Our starting design is a 79-residue minibinder, modelled against a DUF4174 domain-containing protein from Nonlabens.

The target: MTSSQTIEKHRWENRILLVISEENNSNEEYSNQLQVINDSLEGYTERKLIVYTVLPNKYRLLGITTNQEANWIKNSKLYSTYNENKKPFKVVLIGLDGGVKEERNAAISSEELFAIIDGMPMRRSELNRK

The starting binder: MDIEKRKKEALEMVKNDPDNSYLYDSVKKDMDKYVKKYLKIKSEKERYKLFEKTLDKAEKKYPNPEKYAYILAGAYIND

In silico complex, binder last:
Amino acid sequence: MTSSQTIEKHRWENRILLVISEENNSNEEYSNQLQVINDSLEGYTERKLIVYTVLPNKYRLLGITTNQEANWIKNSKLYSTYNENKKPFKVVLIGLDGGVKEERNAAISSEELFAIIDGMPMRRSELNRK
Amino acid sequence: MDIEKRKKEALEMVKNDPDNSYLYDSVKKDMDKYVKKYLKIKSEKERYKLFEKTLDKAEKKYPNPEKYAYILAGAYIND
Repeated sequence: MTSSQTIEKHRWENRILLVISEENNSNEEYSNQLQVINDSLEGYTERKLIVYTVLPNKYRLLGITTNQEANWIKNSKLYSTYNENKKPFKVVLIGLDGGVKEERNAAISSEELFAIIDGMPMRRSELNRK
Repeated sequence: MDIEKRKKEALEMVKNDPDNSYLYDSVKKDMDKYVKKYLKIKSEKERYKLFEKTLDKAEKKYPNPEKYAYILAGAYIND
């Protein structure tokens, strides 16, 4: 499956956080980001936000289902597409429209991430029409 | 450029909705109307108001209003 097909199947279904790390160094930012995500799962679900962990030659959907088989998928294209400059760690927020909305080389707090998403048109409408 | 590509992608979602694919022409007509309005709007506040109108249209006229709001707004929305 190409990187375009991986992202495309989620268009208008989910926002995506790509958590990107170099394969030989699960650095502190990577561990911190995973912990922050795990502590905020309800907020992720509420915002239709799913997570992919992305290494140079494989990726995996993280925490999308309760099933135990979050298997790694062999692929180098997703990493090369979204971490072209090969930073040791990167997070990328992809919106419902499939476009990149935020990109940084350090872990993002749930407070900051949710503030970005809560300003997006569909999320704003959800919050205002309650 | 992005608008024309995004219009095609959004319309493909109607084709891939087998119970509702007959809506293709109606959706395209409404989508083209909202894209035309979007191109005339410069303020982000007014662009958000256009999206709210697009949501209202989907709720009144189309099945699965959340999905069809995304389809109708798909060419112009930044989310």

The binder's helix 3 lies along the target helix running from P121 to R129. Helices 1 and 4 flank target W12, and the binder's tail ends at D79, beside target R15 and L96. Every structure and outcome here is a model's prediction, untested by experiment. Each variant applies swaps to the binder and is compared with the incumbent, the best design so far.

We begin with Y48F and K57E. In helix 3, Y48 rests on target P121 and R124 and hydrogen-bonds to S125 and N128, while K57 has no lasting contact. The pair is predicted to be harmless, with no real gain, so the start stays. F48 loses both hydrogen bonds but keeps the packing, suggesting the ring matters more than the hydroxyl.

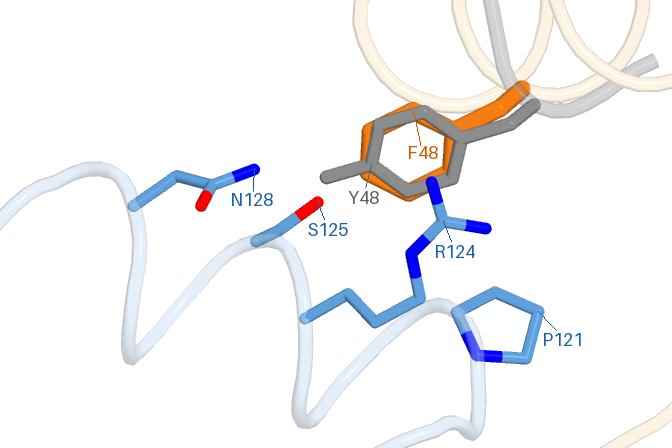
Y48F beside target P121, R124, S125 and N128, with the old side chain gray, the new orange and target residues blue. Each close-up shows one of several predicted models, with close polar atoms joined by dashes; the text follows the consensus of the predictions, so the two can differ.

Next, Y48F comes with Y70N and N78Q. Helix 4's Y70 covers target W12, L96 and M122, and the tail's N78 hydrogen-bonds to target K101. This variant is inferior by the score. N70 bonds to W12's backbone but leaves L96 and M122, and Q78 only grazes the target. Either loss could contribute.

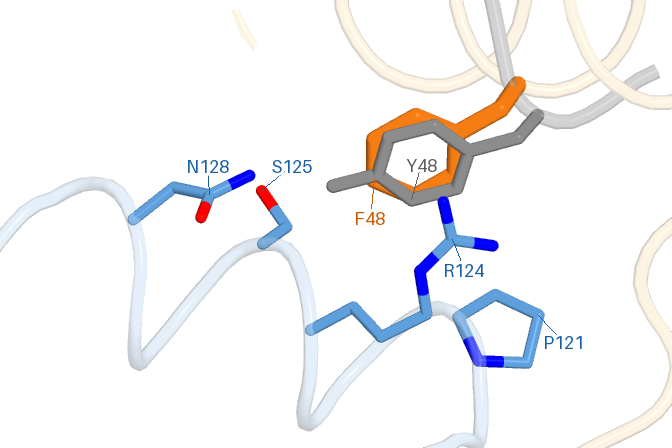
Y48F with target P121, R124, S125 and N128.

Now N78Q joins I77V, which shortens a tail residue lying against target W12 and P121. Together they are predicted to diminish binding. V77 reaches only P121 and the K101 bond disappears, probably loosening the tail.

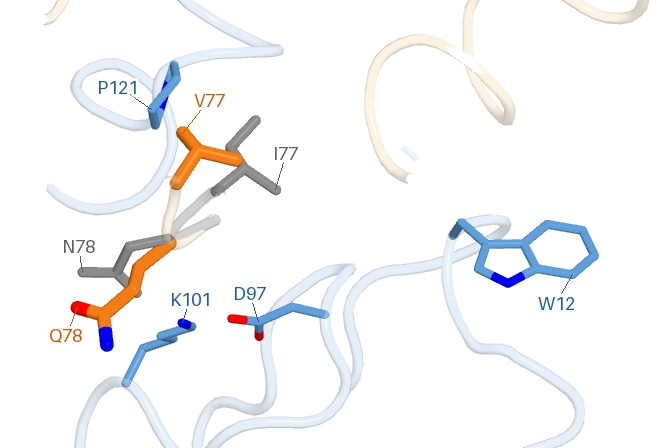
I77V and N78Q near target W12, D97, K101 and P121.

Consider F51M, L55Y and N78Q. In helix 3, F51 sits on target P121 and M122, and L55 on M122 and R129. The set is predicted to be very harmful. Y55 keeps leucine's partners, but binder residues 48 and 51 both lose P121. Perhaps the larger ring displaces the helix.

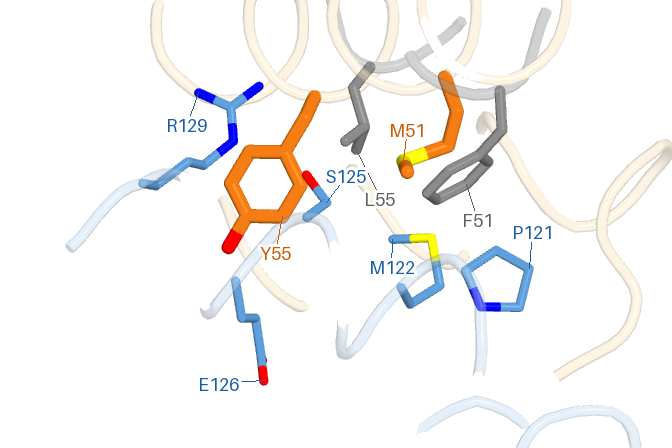
L55Y and F51M among target P121, M122, S125, E126 and R129.

Pairing Y48F with I77V trims both of those neighbours of target P121. By the score, the result is inferior. F48 gives up the hydrogen bonds and V77 loses target W12. Since Y48F was tolerated earlier, valine is the likelier cost in this setting.

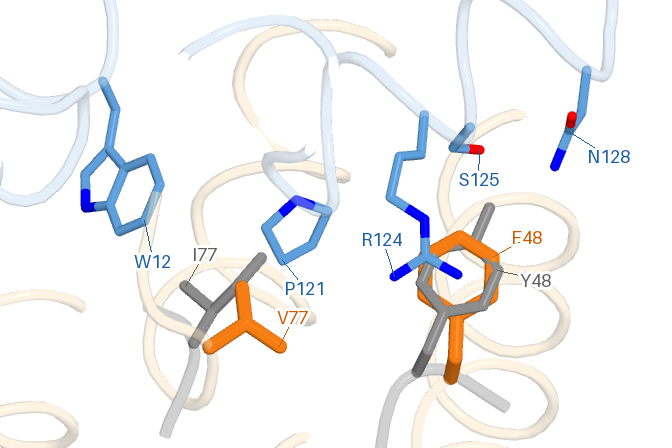
Y48F and I77V beside target W12, P121, R124, S125 and N128.

I77T and N78V exchange the tail's polarities, putting a hydroxyl where isoleucine met target W12 and P121, and a hydrocarbon where asparagine met K101. This is predicted to diminish binding sharply. The model cannot place the binder reliably, so a mismatch in polarity remains a guess.

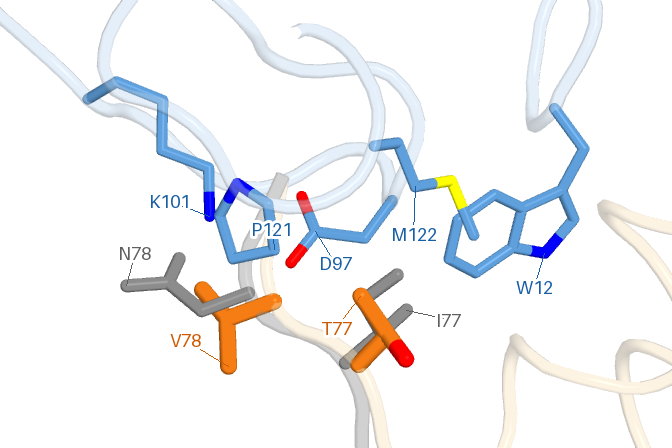
I77T and N78V with target W12, D97, K101, P121 and M122.

F51M, L55F and Y70F alter three residues that all touch target M122. The variant is far inferior by the score. F70 keeps its partners and F55 adds target S125, but M51 leaves M122 and binder Y48 loses P121. Again, a ring at 55 may disturb helix 3.

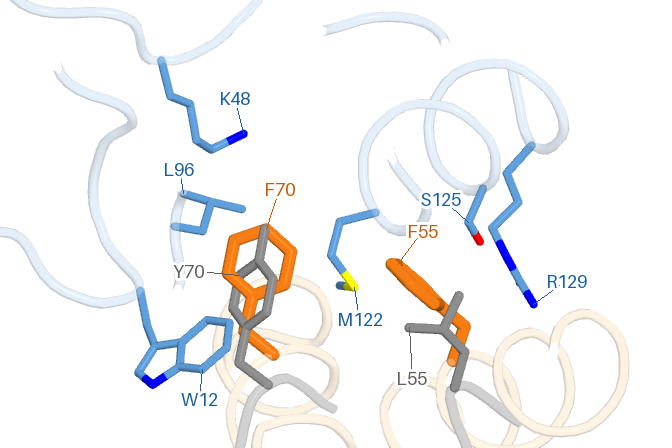
Y70F and L55F near target W12, K48, L96, M122, S125 and R129.

Now take F51M, I77V and N78Q, changing two contacts with target P121 and the bond to K101. The trio is predicted to boost binding and becomes the incumbent. M51 and V77 each touch both P121 and M122. The two tail swaps lost without F51M, so methionine makes the difference here, perhaps because its flexible chain lets the tail settle against M122.

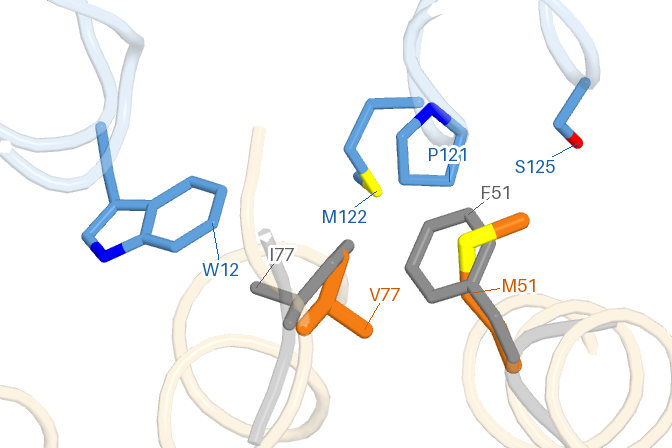
I77V and F51M beside target W12, P121, M122 and S125.

On this background come E52Q and Y70E. Binder E52 makes a backbone hydrogen bond to target R129, while Y70 lies on W12 and M122 and bonds to K48. The swaps are predicted to be highly harmful, and no dependable pose emerges. A carboxylate may be costly to bury against that nonpolar patch, though E52Q could share the blame.

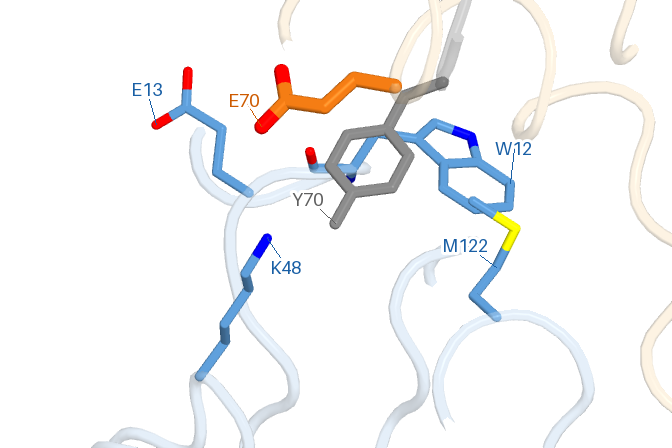
Y70E, superimposed on the incumbent's pose, with target W12, E13, K48 and M122.

M51S shrinks the residue covering target P121 and M122, and E59R reverses a helix 3 charge that just brushes target R129. Binding is predicted to diminish greatly. The binder's placement is uncertain, but serine would offer little packing, and two arginines could repel.

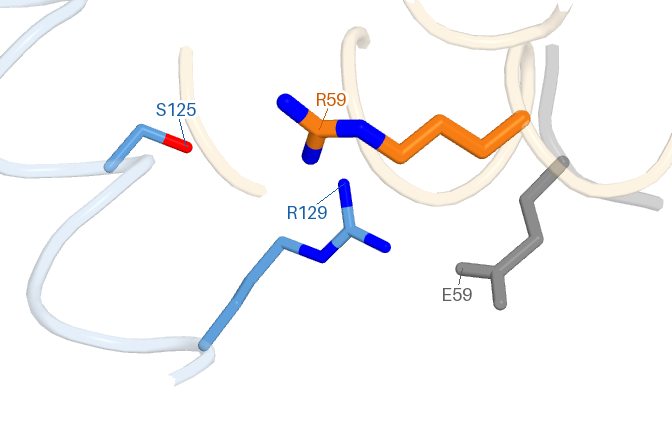
E59R near target S125 and R129.

We revisit K57E, away from the interface, with Y70N, which removes the ring from target W12 and M122. This pair is superior by the score, and both swaps carry forward. N70 now bonds to W12's backbone while still touching W12 and M122, and binder K67 gains a salt bridge to target E13. E57 contacts nothing. Unlike in the earlier Y70N variant, the M122 contact survives, which may explain the different outcome.

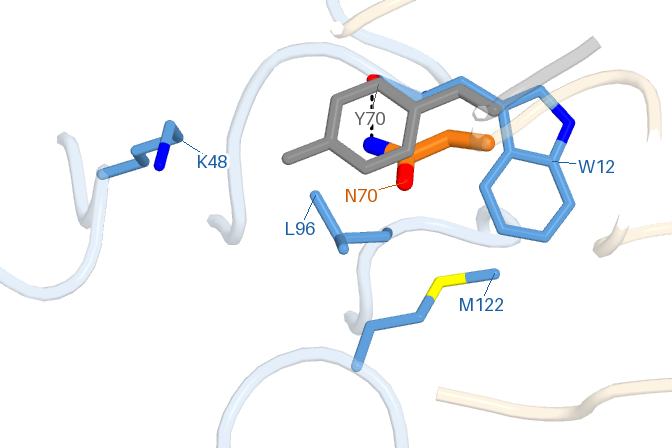
Y70N with target W12, K48, L96 and M122.

R6L replaces helix 1's salt-bridge partner for target D97, and E52R alters a residue now skimming S125 and N128. The combination is predicted to be severely harmful. L6 loses contact, R52 gains little, and binder D79 loses its L96 packing and D97 backbone bond. The R6 bridge may help hold the tail's partners in position.

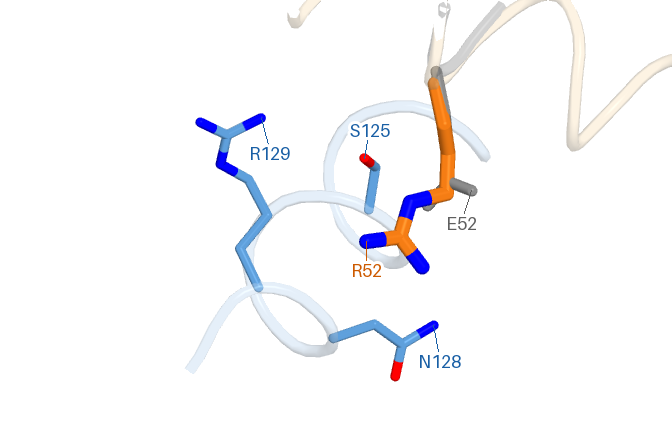
E52R beside target S125, N128 and R129.

M13A cuts back a helix 1 residue lying on target R11 and W12. It comes with Y48F, where tyrosine now touches R124 and bonds to S125 and N128. The two are predicted to be helpful, giving a new incumbent. A13 hardly reaches W12, but binder A10 now meets it, and F48 spans P121, R124 and S125. The smaller side chains may allow a closer fit, though neither swap can claim the credit alone.

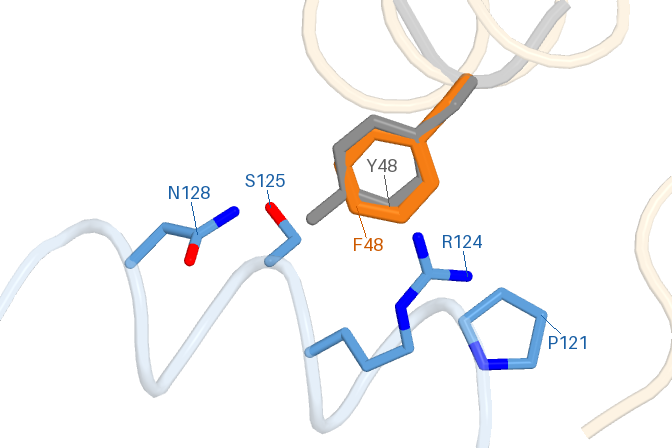
Y48F against target P121, R124, S125 and N128.

R6E reverses the charge facing target D97, while F48M replaces the ring over P121, R124 and S125. The score rates this variant far inferior. E6 makes no stable contact, plausibly repelled by D97, and M48 misses P121.

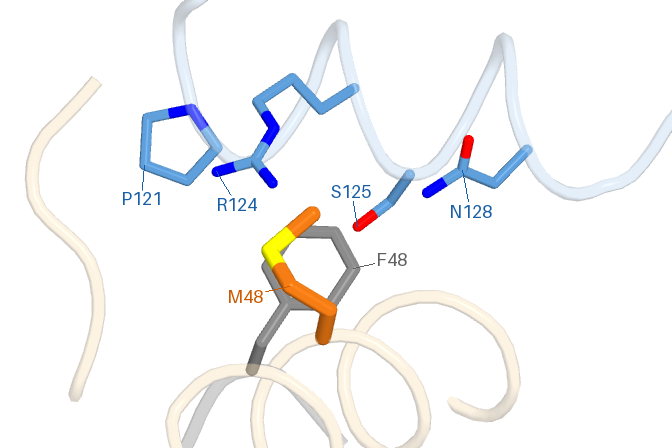
F48M with target P121, R124, S125 and N128.

K67Y and D79F each remove a charge. Binder K67 pairs with target E13, while D79 pairs with R15 and hydrogen-bonds to the backbone of L96, D97, M122 and R123. The swaps are predicted to diminish binding substantially. Both rings find target W12, but both salt bridges and most of those hydrogen bonds vanish. Nonpolar contact apparently cannot replace that network.

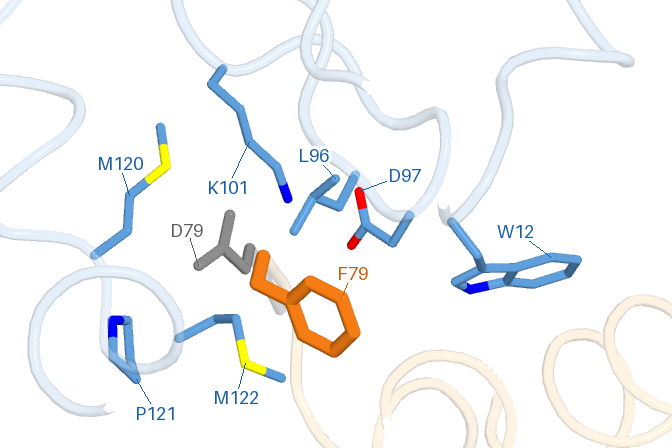
D79F among target W12, L96, D97, K101, M120, P121 and M122.

N70D and I71K charge two helix 4 residues resting on target W12, with N70 also bonded to its backbone. This is predicted to be very harmful, and the pose becomes unreliable. Aspartate lacks asparagine's side-chain hydrogen-bond donor, and either charge might be awkward against tryptophan.

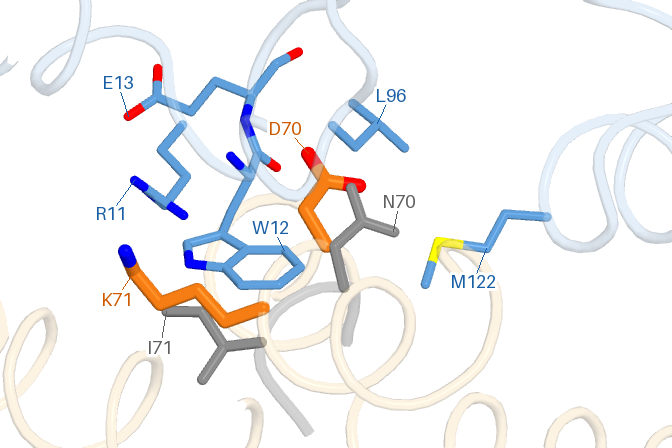
N70D and I71K, superimposed on the incumbent's pose, near target R11, W12, E13, L96 and M122.

E66Y changes helix 4's salt-bridge partner for target K48, and N70P changes the residue bonded to W12's backbone. By the score, the pair is greatly inferior. Y66 merely grazes W12, while P70 keeps the packing without the bond. Proline may also strain the helix.

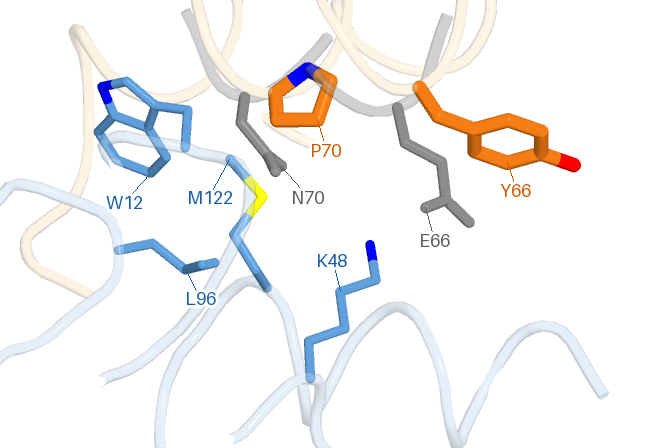
N70P and E66Y beside target W12, K48, L96 and M122.

R6M, E66R and K67L replace the binder residues bridging to target D97, K48 and E13, respectively. Together they are predicted to diminish binding drastically. No trustworthy pose remains, but those charge pairs could no longer form, and R66 would face a like charge.

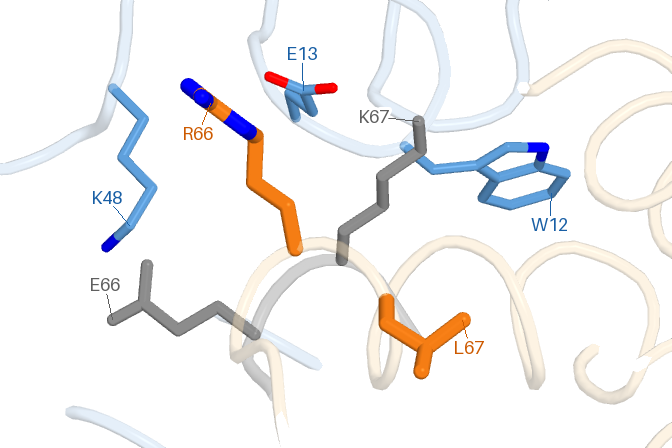
E66R and K67L, superimposed on the incumbent's pose, with target W12, E13 and K48.

The best design overall therefore carries M13A, Y48F, F51M, K57E, Y70N, I77V and N78Q. It is far superior to the start by the score, and its interface is predicted with confidence.

Its sequence: MDIEKRKKEALEAVKNDPDNSYLYDSVKKDMDKYVKKYLKIKSEKERFKLMEKTLDEAEKKYPNPEKYANILAGAYVQD

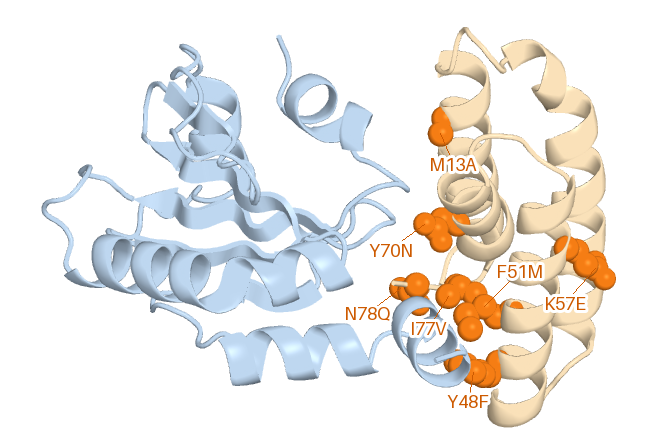
The final complex, with the target pale blue, the binder pale orange and side chains that differ from the start as orange spheres.

What does this target want? The predictions favor nonpolar cover for its P121 and M122: an aromatic ring at binder position 48, and methionine at 51 paired with valine at 77. Around target W12, they favor binder A10, I71 and a neutral N70 that reaches the backbone. They also favor matched charges, with binder R6 facing target D97, E9 facing R11, E59 facing R129, E66 facing K48 and K67 facing E13. Binder D79 appears to anchor the tail through target R15 and the nearby backbone.

The predictions argue against rings at binder position 55, small polar residues at 51 or 77, charges at 70 or 71, proline at 70, and removing or reversing those salt bridges. These lessons come from combined swaps, and several swaps appear in both winning and losing variants, so each is best judged alongside its neighbours.